The target is a DUF116 domain-containing protein from unclassified Elusimicrobiota.

Target sequence: MDNKKYTIEKNKKYFEKFAKIPASKKIIFVPQCLRNIKKCKAKELGSYYLCVECGGCKIAKIVKMAKENGFMGLRILKGGSIVKKMVKELNPGAILGVACYFEGTQGIKICEKNKIPVYFYPLSKDGCEDTDVDLDNLTKLIKF

Starting minibinder: GPSDNPEQMIAQLDELDELARRRGLKLTQSELRTIFLANYAKSKGRLDEYRRAKASLSGDRAALREEFAAVMAEIAAQ

Structure prediction before any mutation:
């Protein structure tokens, strides 16, 4: 099964559980490839970064929306395999995962093994090289 | 086609927003969530859950919920 079809099926399976978790127990994961490498001031903490809202890329806007809607926070992950570590450290009630389809598939499998509802939102360009995200649509999910 | 993840969910939210706008209704996020999730429950065959959501809504919002369910059922039949 290709990764896109897999993520669509899993989103249908987990949407309701994800939507019913309070925002205060939800965390957002975004991939490091969304960072503006030249301008990003995010704090590096080993396997992930914390955005400091420097404004150099779209991640700052996502952090602002997460705060305004009462989310636990946002983590910039260096790769999909790091989801396991973040789940163990944060113990979130649910995850809104932004990634390419390959890493998203890996992240969903990890969330399933840990019984954490996940809703996956794909990057607008598949792959991590010079990628992007649709903020207007992502905002609708964050506000939901 | 139209099943790109999560574009279908967003398209359904946009449809609900448009139906509300046509009725001159301003929905709170709580009302939007109630109507959307009620339709989702109905689409899964959970009619008791759907009916309970109606009881929590005012007349105009309950009517919007019924219209939204009808529109979603029409789209699903295509």
């Amino acid at each position: 099964m290709d990764n896109k079809k897999y993520t669509i099926e899993k989103n249908k399976k987990y949407f309701e559980k994800f939507a019913k978790i309070p925002a205060s127990k939800k965390i957002i994961f975004v991939p490091q490839c969304l960072r503006n490498i030249k301008k990003c001031k995010a704090k590096e903490l080993g396997s992930y970064y914390l955005c400091v809202e420097c404004g150099g890329c779209k991640i700052a806007k996502i952090v602002k929306m997460a705060k305004e809607n009462g989310f636990m926070g946002l983590r910039i992950l260096k790769g999909g395999s790091i989801v396991k570590k973040m789940v163990k450290e944060l113990n979130p009630g649910a995850i809104l995962g932004v990634a390419c389809y390959f890493e998203g598939t890996q992240g969903i499998k990890i969330c399933e093994k840990n019984k954490i509802p996940v809703y996956f939102y794909p990057l607008s360009k598949d792959g991590c090289e010079d990628t992007d995200v649709d903020l207007d649509n992502l905002t609708k999910l964050i506000k939901f | 086609g139209p099943s790109d993840n999560p574009e279908q969910m967003i398209a359904q939210l946009d449809e609900l927003d448009e139906l509300a706008r046509r009725r001159g209704l301003k929905l709170t996020q709580s009302e939007l969530r109630t109507i959307f999730l009620a339709n989702y429950a109905k689409s899964k065959g959970r009619l008791d859950e759907y009916r309970r959501a109606k009881a929590s809504l005012s007349g105009d919002r309950a009517a919007l919920r019924e219209e939204f369910a009808a529109v979603m059922a029409e789209i699903a039949a295509q």

Every structure and every effect on binding described here is a computational prediction, not a measurement.

## Candidate 1: Q29S+E49F

Binder Q29, in helix 2, hydrogen-bonds to the backbone of target K143. Binder E49, in helix 3, forms a salt bridge with target K20 but lies near the like-charged target E16. With Q29S+E49F in place, predicted binding is far weaker than for the starting design, which remains the current lead. No reliable binding arrangement emerges. Lost polar contacts may be responsible, but neither swap is isolated.

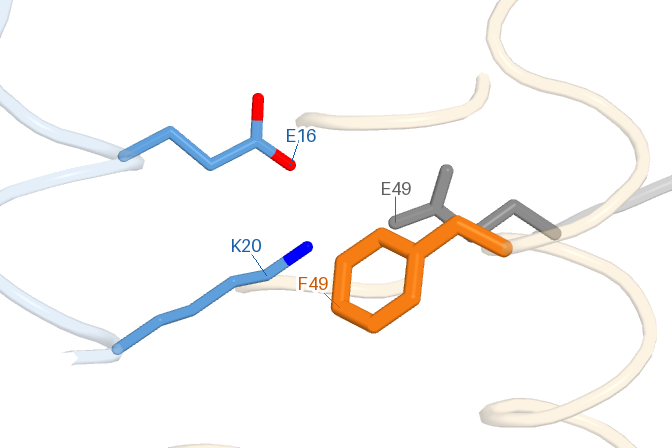
E49F overlaid on the earlier pose, with the old side chain gray, the new one orange, and target E16 and K20 blue. Dashes in these pictures mark polar contacts in a single prediction; the text follows the consensus of the predictions, so the two can differ.

## Candidate 2: Y40V

Binder Y40, in helix 2, rests against target F15 and E16 and hydrogen-bonds to the backbone of target K12. With Y40V in place, predicted binding falls sharply. The binder's placement becomes uncertain, suggesting that this design depends on tyrosine's reach or hydroxyl group.

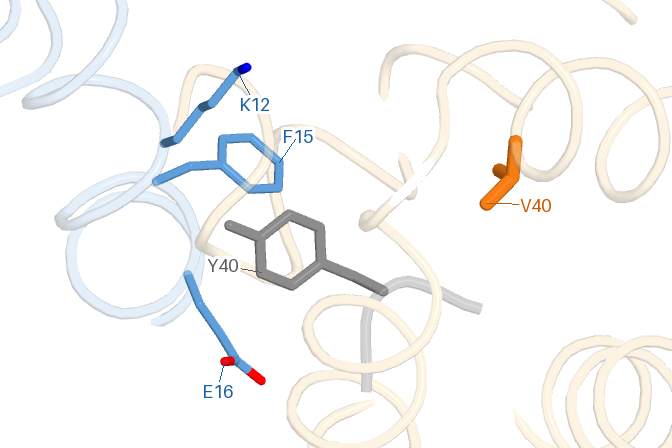
Y40V overlaid on the earlier pose, beside target K12, F15 and E16.

## Candidate 3: P6I

Binder P6, in the opening loop, touches target Y119, Y121 and P122. If the binder is edited by P6I, it is expected to bind less strongly. The new contacts cannot be assigned reliably. Proline's ring restricts the backbone and may hold this loop in a useful shape.

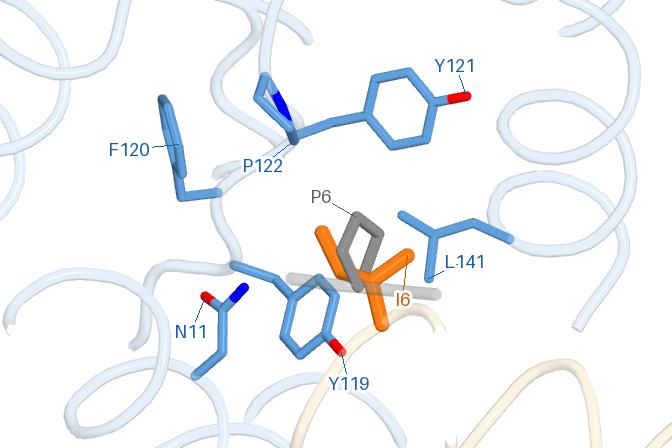
P6I among target residues including Y119, Y121 and P122.

## Candidate 4: R65L

Binder R65, in helix 4, makes no lasting contact with the target. With R65L, the binder appears in the prediction to bind more tightly, and it becomes the current lead. L65 has no stable target partner either. Elsewhere, binder I10 gains contact with target K140 and binder Q29 bonds to the backbone of target F144, while binder E49 loses its bridge to target K20. Any benefit is probably indirect.

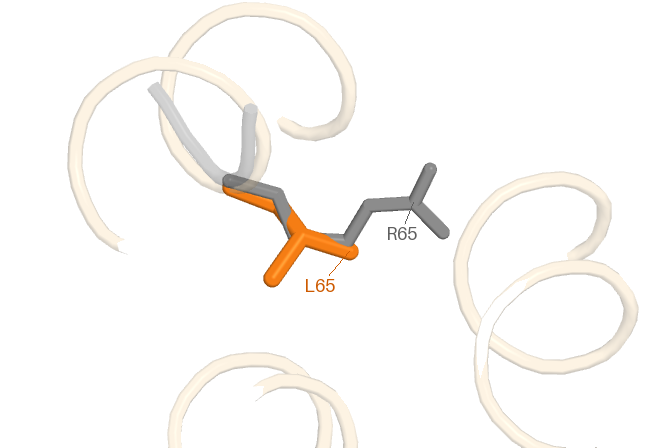
R65L, with no target residue near enough to draw.

## Candidate 5: I10R

Binder I10, in helix 1, lies against target N137, K140 and L141. With I10R in place, computed binding is weaker than for the current lead. R10 trades target L141 for D136 and adds a hydrogen bond to N137. Binder D17 gains a salt bridge with target K140, but binder M9 loses target Y119. A long, positive side chain beside that lysine may cost more than the new bonds return.

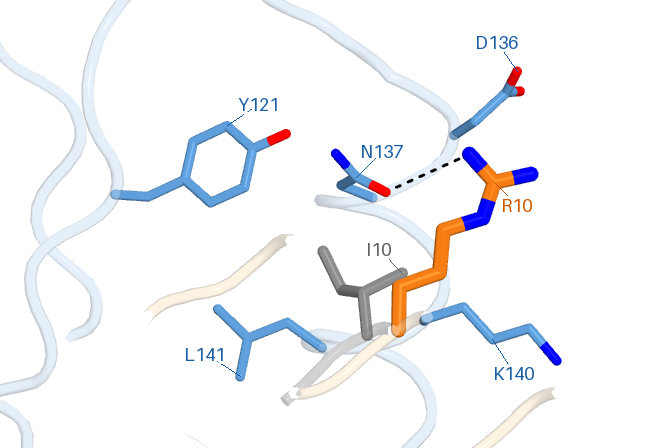
I10R near target D136, N137, K140 and L141.

## Candidate 6: D14P+F36Y

Binder D14, in helix 1, forms a salt bridge with target K140, while binder F36, in helix 2, meets target F15 and F144. With D14P+F36Y in place, predicted binding falls steeply. The complex is poorly defined. Proline removes the charge and may disrupt the helix, while tyrosine brings a hydroxyl into a nonpolar contact. Either could explain the loss.

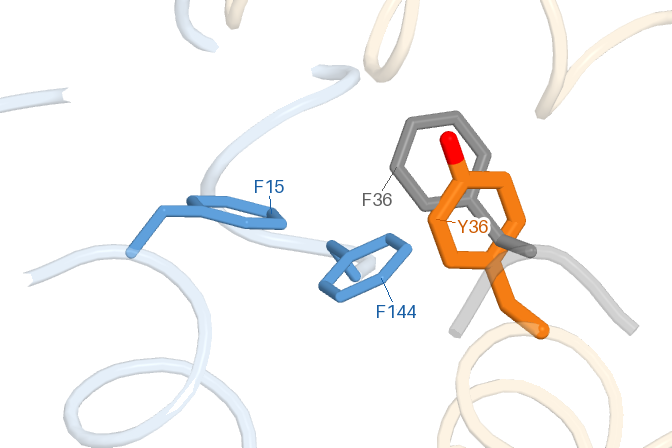
F36Y beside target F15 and F144.

## Candidate 7: I10E+Q29L

Binder I10 touches target N137, K140 and L141, and binder Q29 hydrogen-bonds to the backbone of target K143 and F144. Edited by I10E+Q29L, the binder is expected to bind far less strongly. No dependable pose results. Leucine's side chain cannot make those hydrogen bonds, and glutamate may sit poorly beside target L141, but the two effects cannot be separated.

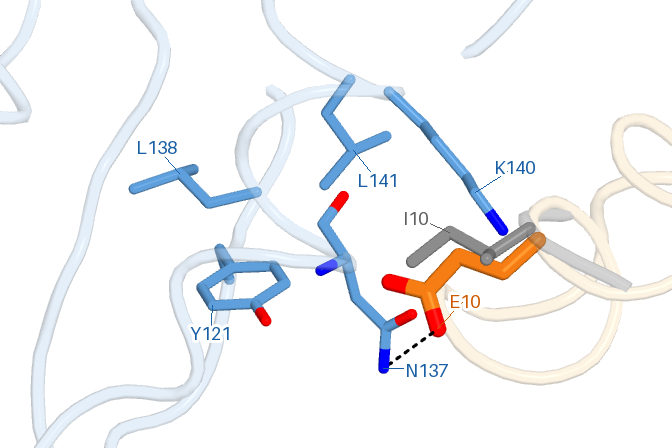
I10E near target Y121, N137, K140 and L141.

## Candidate 8: I10S

This swap shortens binder I10 where it meets target N137, K140 and L141. With I10S, the modelled binder appears to bind about as tightly, and the current lead keeps isoleucine. S10 hydrogen-bonds to target N137 and K140, perhaps offsetting lost contacts, including the one with target L141. Position 10 apparently need not be hydrophobic.

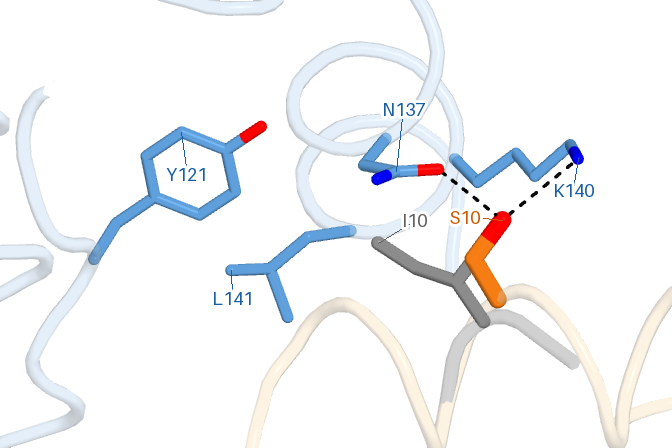
I10S near target Y121, N137, K140 and L141.

## Candidate 9: T28S+Q29R

Binder T28 is a loop residue with no regular target contact, and its neighbor Q29 bonds to the backbone of target K143 and F144. With T28S+Q29R in place, predicted binding is stronger than for the current lead, and both swaps carry forward. S28 still has no partner, while R29 keeps the backbone bonds. Arginine may be the better hydrogen-bond donor here, though a contribution from serine cannot be excluded.

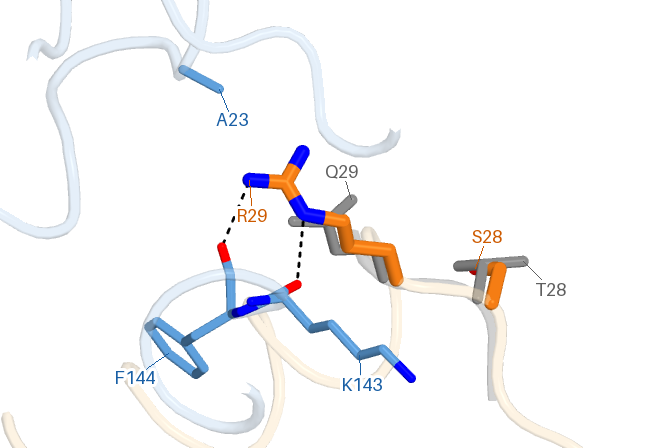
T28S+Q29R with target A23, K143 and F144.

## Candidate 10: L37F

Binder L37, in helix 2, leans on target F15. With L37F in place, predicted binding rises, giving a new current lead. F37 reaches target E16, A19, K20 and F144, although binder M9 loses target Y119. The larger ring probably fills the space between the target's helix and its terminal phenylalanine better.

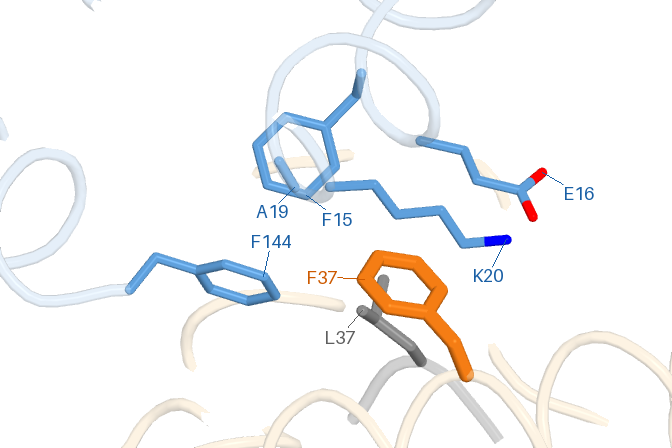
L37F among target F15, E16, A19, K20 and F144.

## Candidate 11: P6Q

In the binder's opening loop, P6 now contacts target N11, K12, F15 and Y119. If edited by P6Q, the binder is expected to bind less strongly. Q6 holds no persistent contact. Together with P6I, this suggests that proline's compact, rigid shape suits the position.

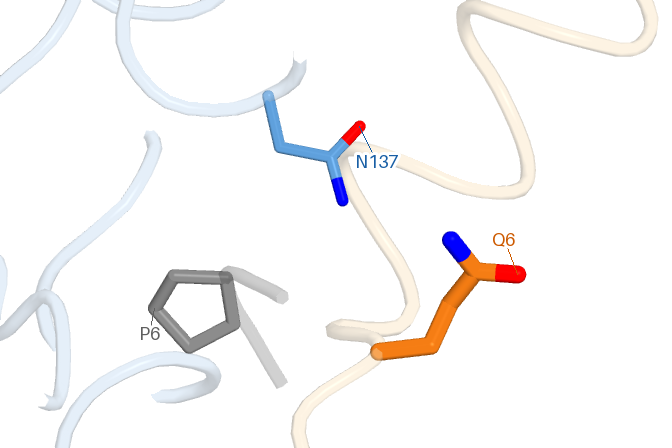
P6Q near target N137, with the old binder overlaid on the new pose.

## Candidate 12: I10P+F37N

Binder I10 now touches target F15, K140, L141 and F144, while binder F37 covers target E16, A19, K20 and F144. With I10P+F37N, the binder appears in the prediction to bind far less tightly. Its position on the target is unresolved. Proline may distort helix 1, and small, polar asparagine probably cannot replace the ring, but their shares of the loss are unknown.

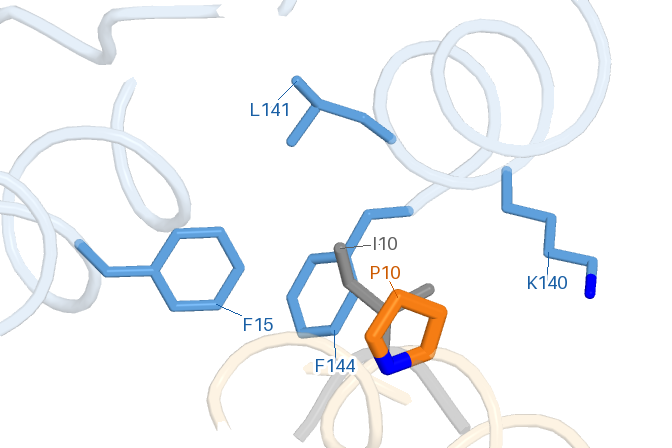
I10P overlaid on the earlier pose, with target F15, K140, L141 and F144.

## Candidate 13: D4E+F37H

Binder D4, in the opening loop, grazes target K12, and binder F37 sits against target E16, A19, K20 and F144. With D4E+F37H in place, computed binding is far weaker than for the current lead. E4 only brushes target I8 and K12. H37 meets target F15 and F144 but gives up E16, A19 and K20. The smaller, more polar ring is a plausible cause, though it is not tested alone.

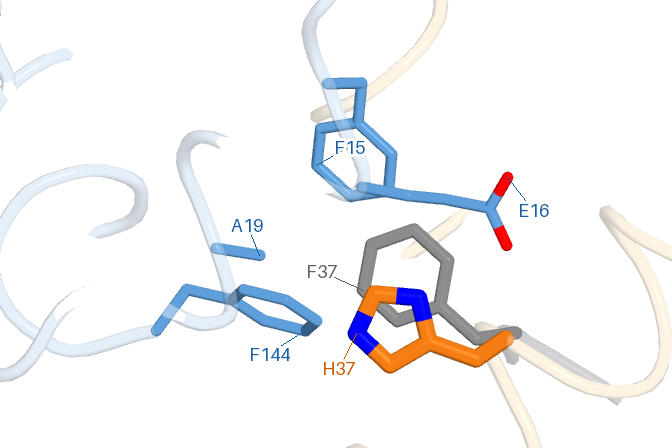
F37H near target F15, E16, A19 and F144, with the old binder overlaid on the new pose.

## Candidate 14: R46K

Binder R46, in the loop after helix 2, forms a salt bridge with target E16 and lies near the positive target K20. With R46K in place, predicted binding falls sharply. The pose shifts, and K46 finds no stable partner. Since the charge is unchanged, arginine's reach and broad hydrogen-bonding tip probably matter.

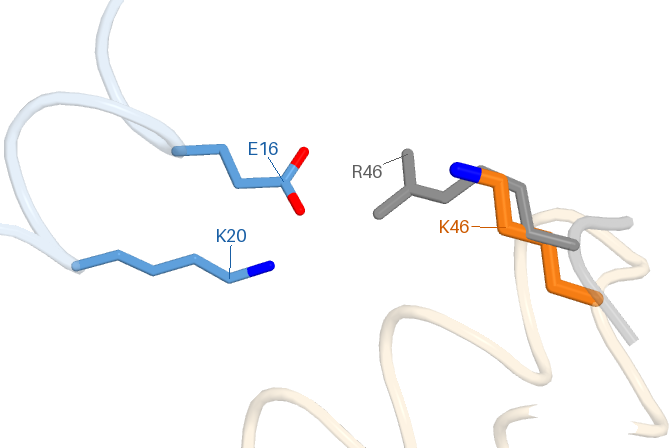
R46K beside target E16 and K20.

## Candidate 15: E7Y+Y40V

Binder E7, in the opening loop, only skims target Y119, and binder Y40 now rests on target E16 alone. Edited by E7Y+Y40V, the binder is expected to bind more strongly, and it becomes the current lead. In a shifted pose, Y7 lies against target Y121 and P122, while V40 still touches target E16. Binder P6, M9 and I10 gain target P122, Y119 and Y121 respectively, though P6 leaves Y119 and I10 leaves L141.

Y40V, so costly in the starting design, may be tolerable because Y40 has already lost its contacts with target K12 and F15, or because Y7 compensates.

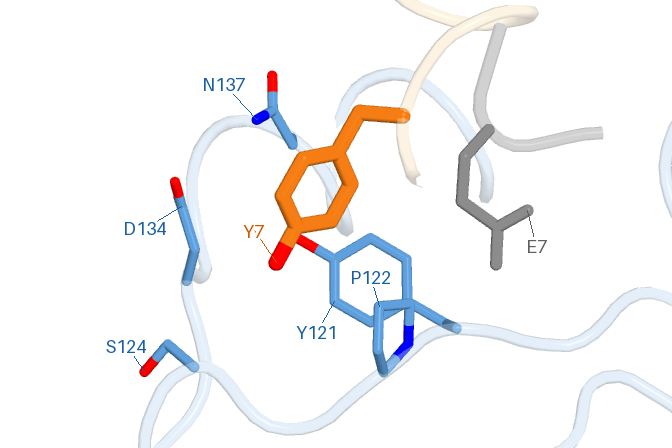
E7Y near target Y121, P122 and D134, with the old binder overlaid on the new pose.

## Candidate 16: Y7E

Binder Y7 contacts target Y121 and P122, and this swap restores glutamate while keeping V40. With Y7E, the modelled binder appears to bind less tightly. E7 sits near the negative target D134, and binder M9 and I10 lose target Y119 and Y121 respectively. This isolates a benefit from Y7, probably through aromatic packing and the avoidance of charge repulsion.

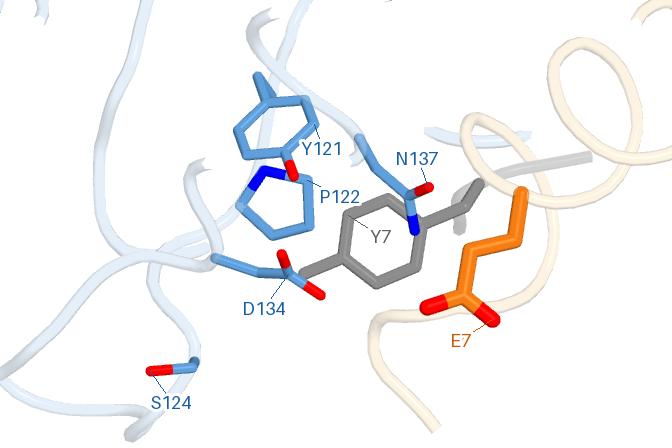
Y7E near target Y121, P122 and D134.

## What this target wants

The best design is candidate 15, carrying E7Y+T28S+Q29R+L37F+Y40V+R65L. It is predicted to bind far more strongly than the starting design, with a confidently modelled interface.

Final sequence: GPSDNPYQMIAQLDELDELARRRGLKLSRSELRTIFFANVAKSKGRLDEYRRAKASLSGDRAALLEEFAAVMAEIAAQ

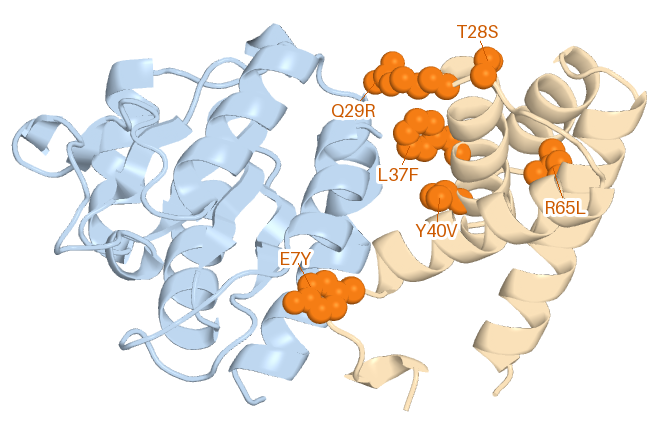
The final complex, with the target pale blue, the binder pale orange and the changed side chains as orange spheres.

The predictions favor a nonpolar core around target F15 and F144, supplied by binder M9, L13, L32, F36 and F37, with phenylalanine preferred to leucine at 37. In the binder's opening loop, they favor a rigid proline at 6 and an aromatic tyrosine at 7, beside the target strand bearing Y121 and P122. Binder position 10 accepts isoleucine or, in the design where it is tried, serine, but arginine does worse. Valine at 40 is tolerated only in some contexts.

Around this core, the favored design uses binder R29 and R33 to hydrogen-bond to the target's backbone at its chain end. Binder D14 pairs with target K140, binder E49 with target K20, and binder K44 and R46 with target E16.

The predictions argue against replacing binder P6, putting glutamate at 7, or exchanging R46 for lysine. They also discourage proline in helix 1, smaller polar residues at 37, and serine or leucine at 29, although those warnings rest only on paired swaps.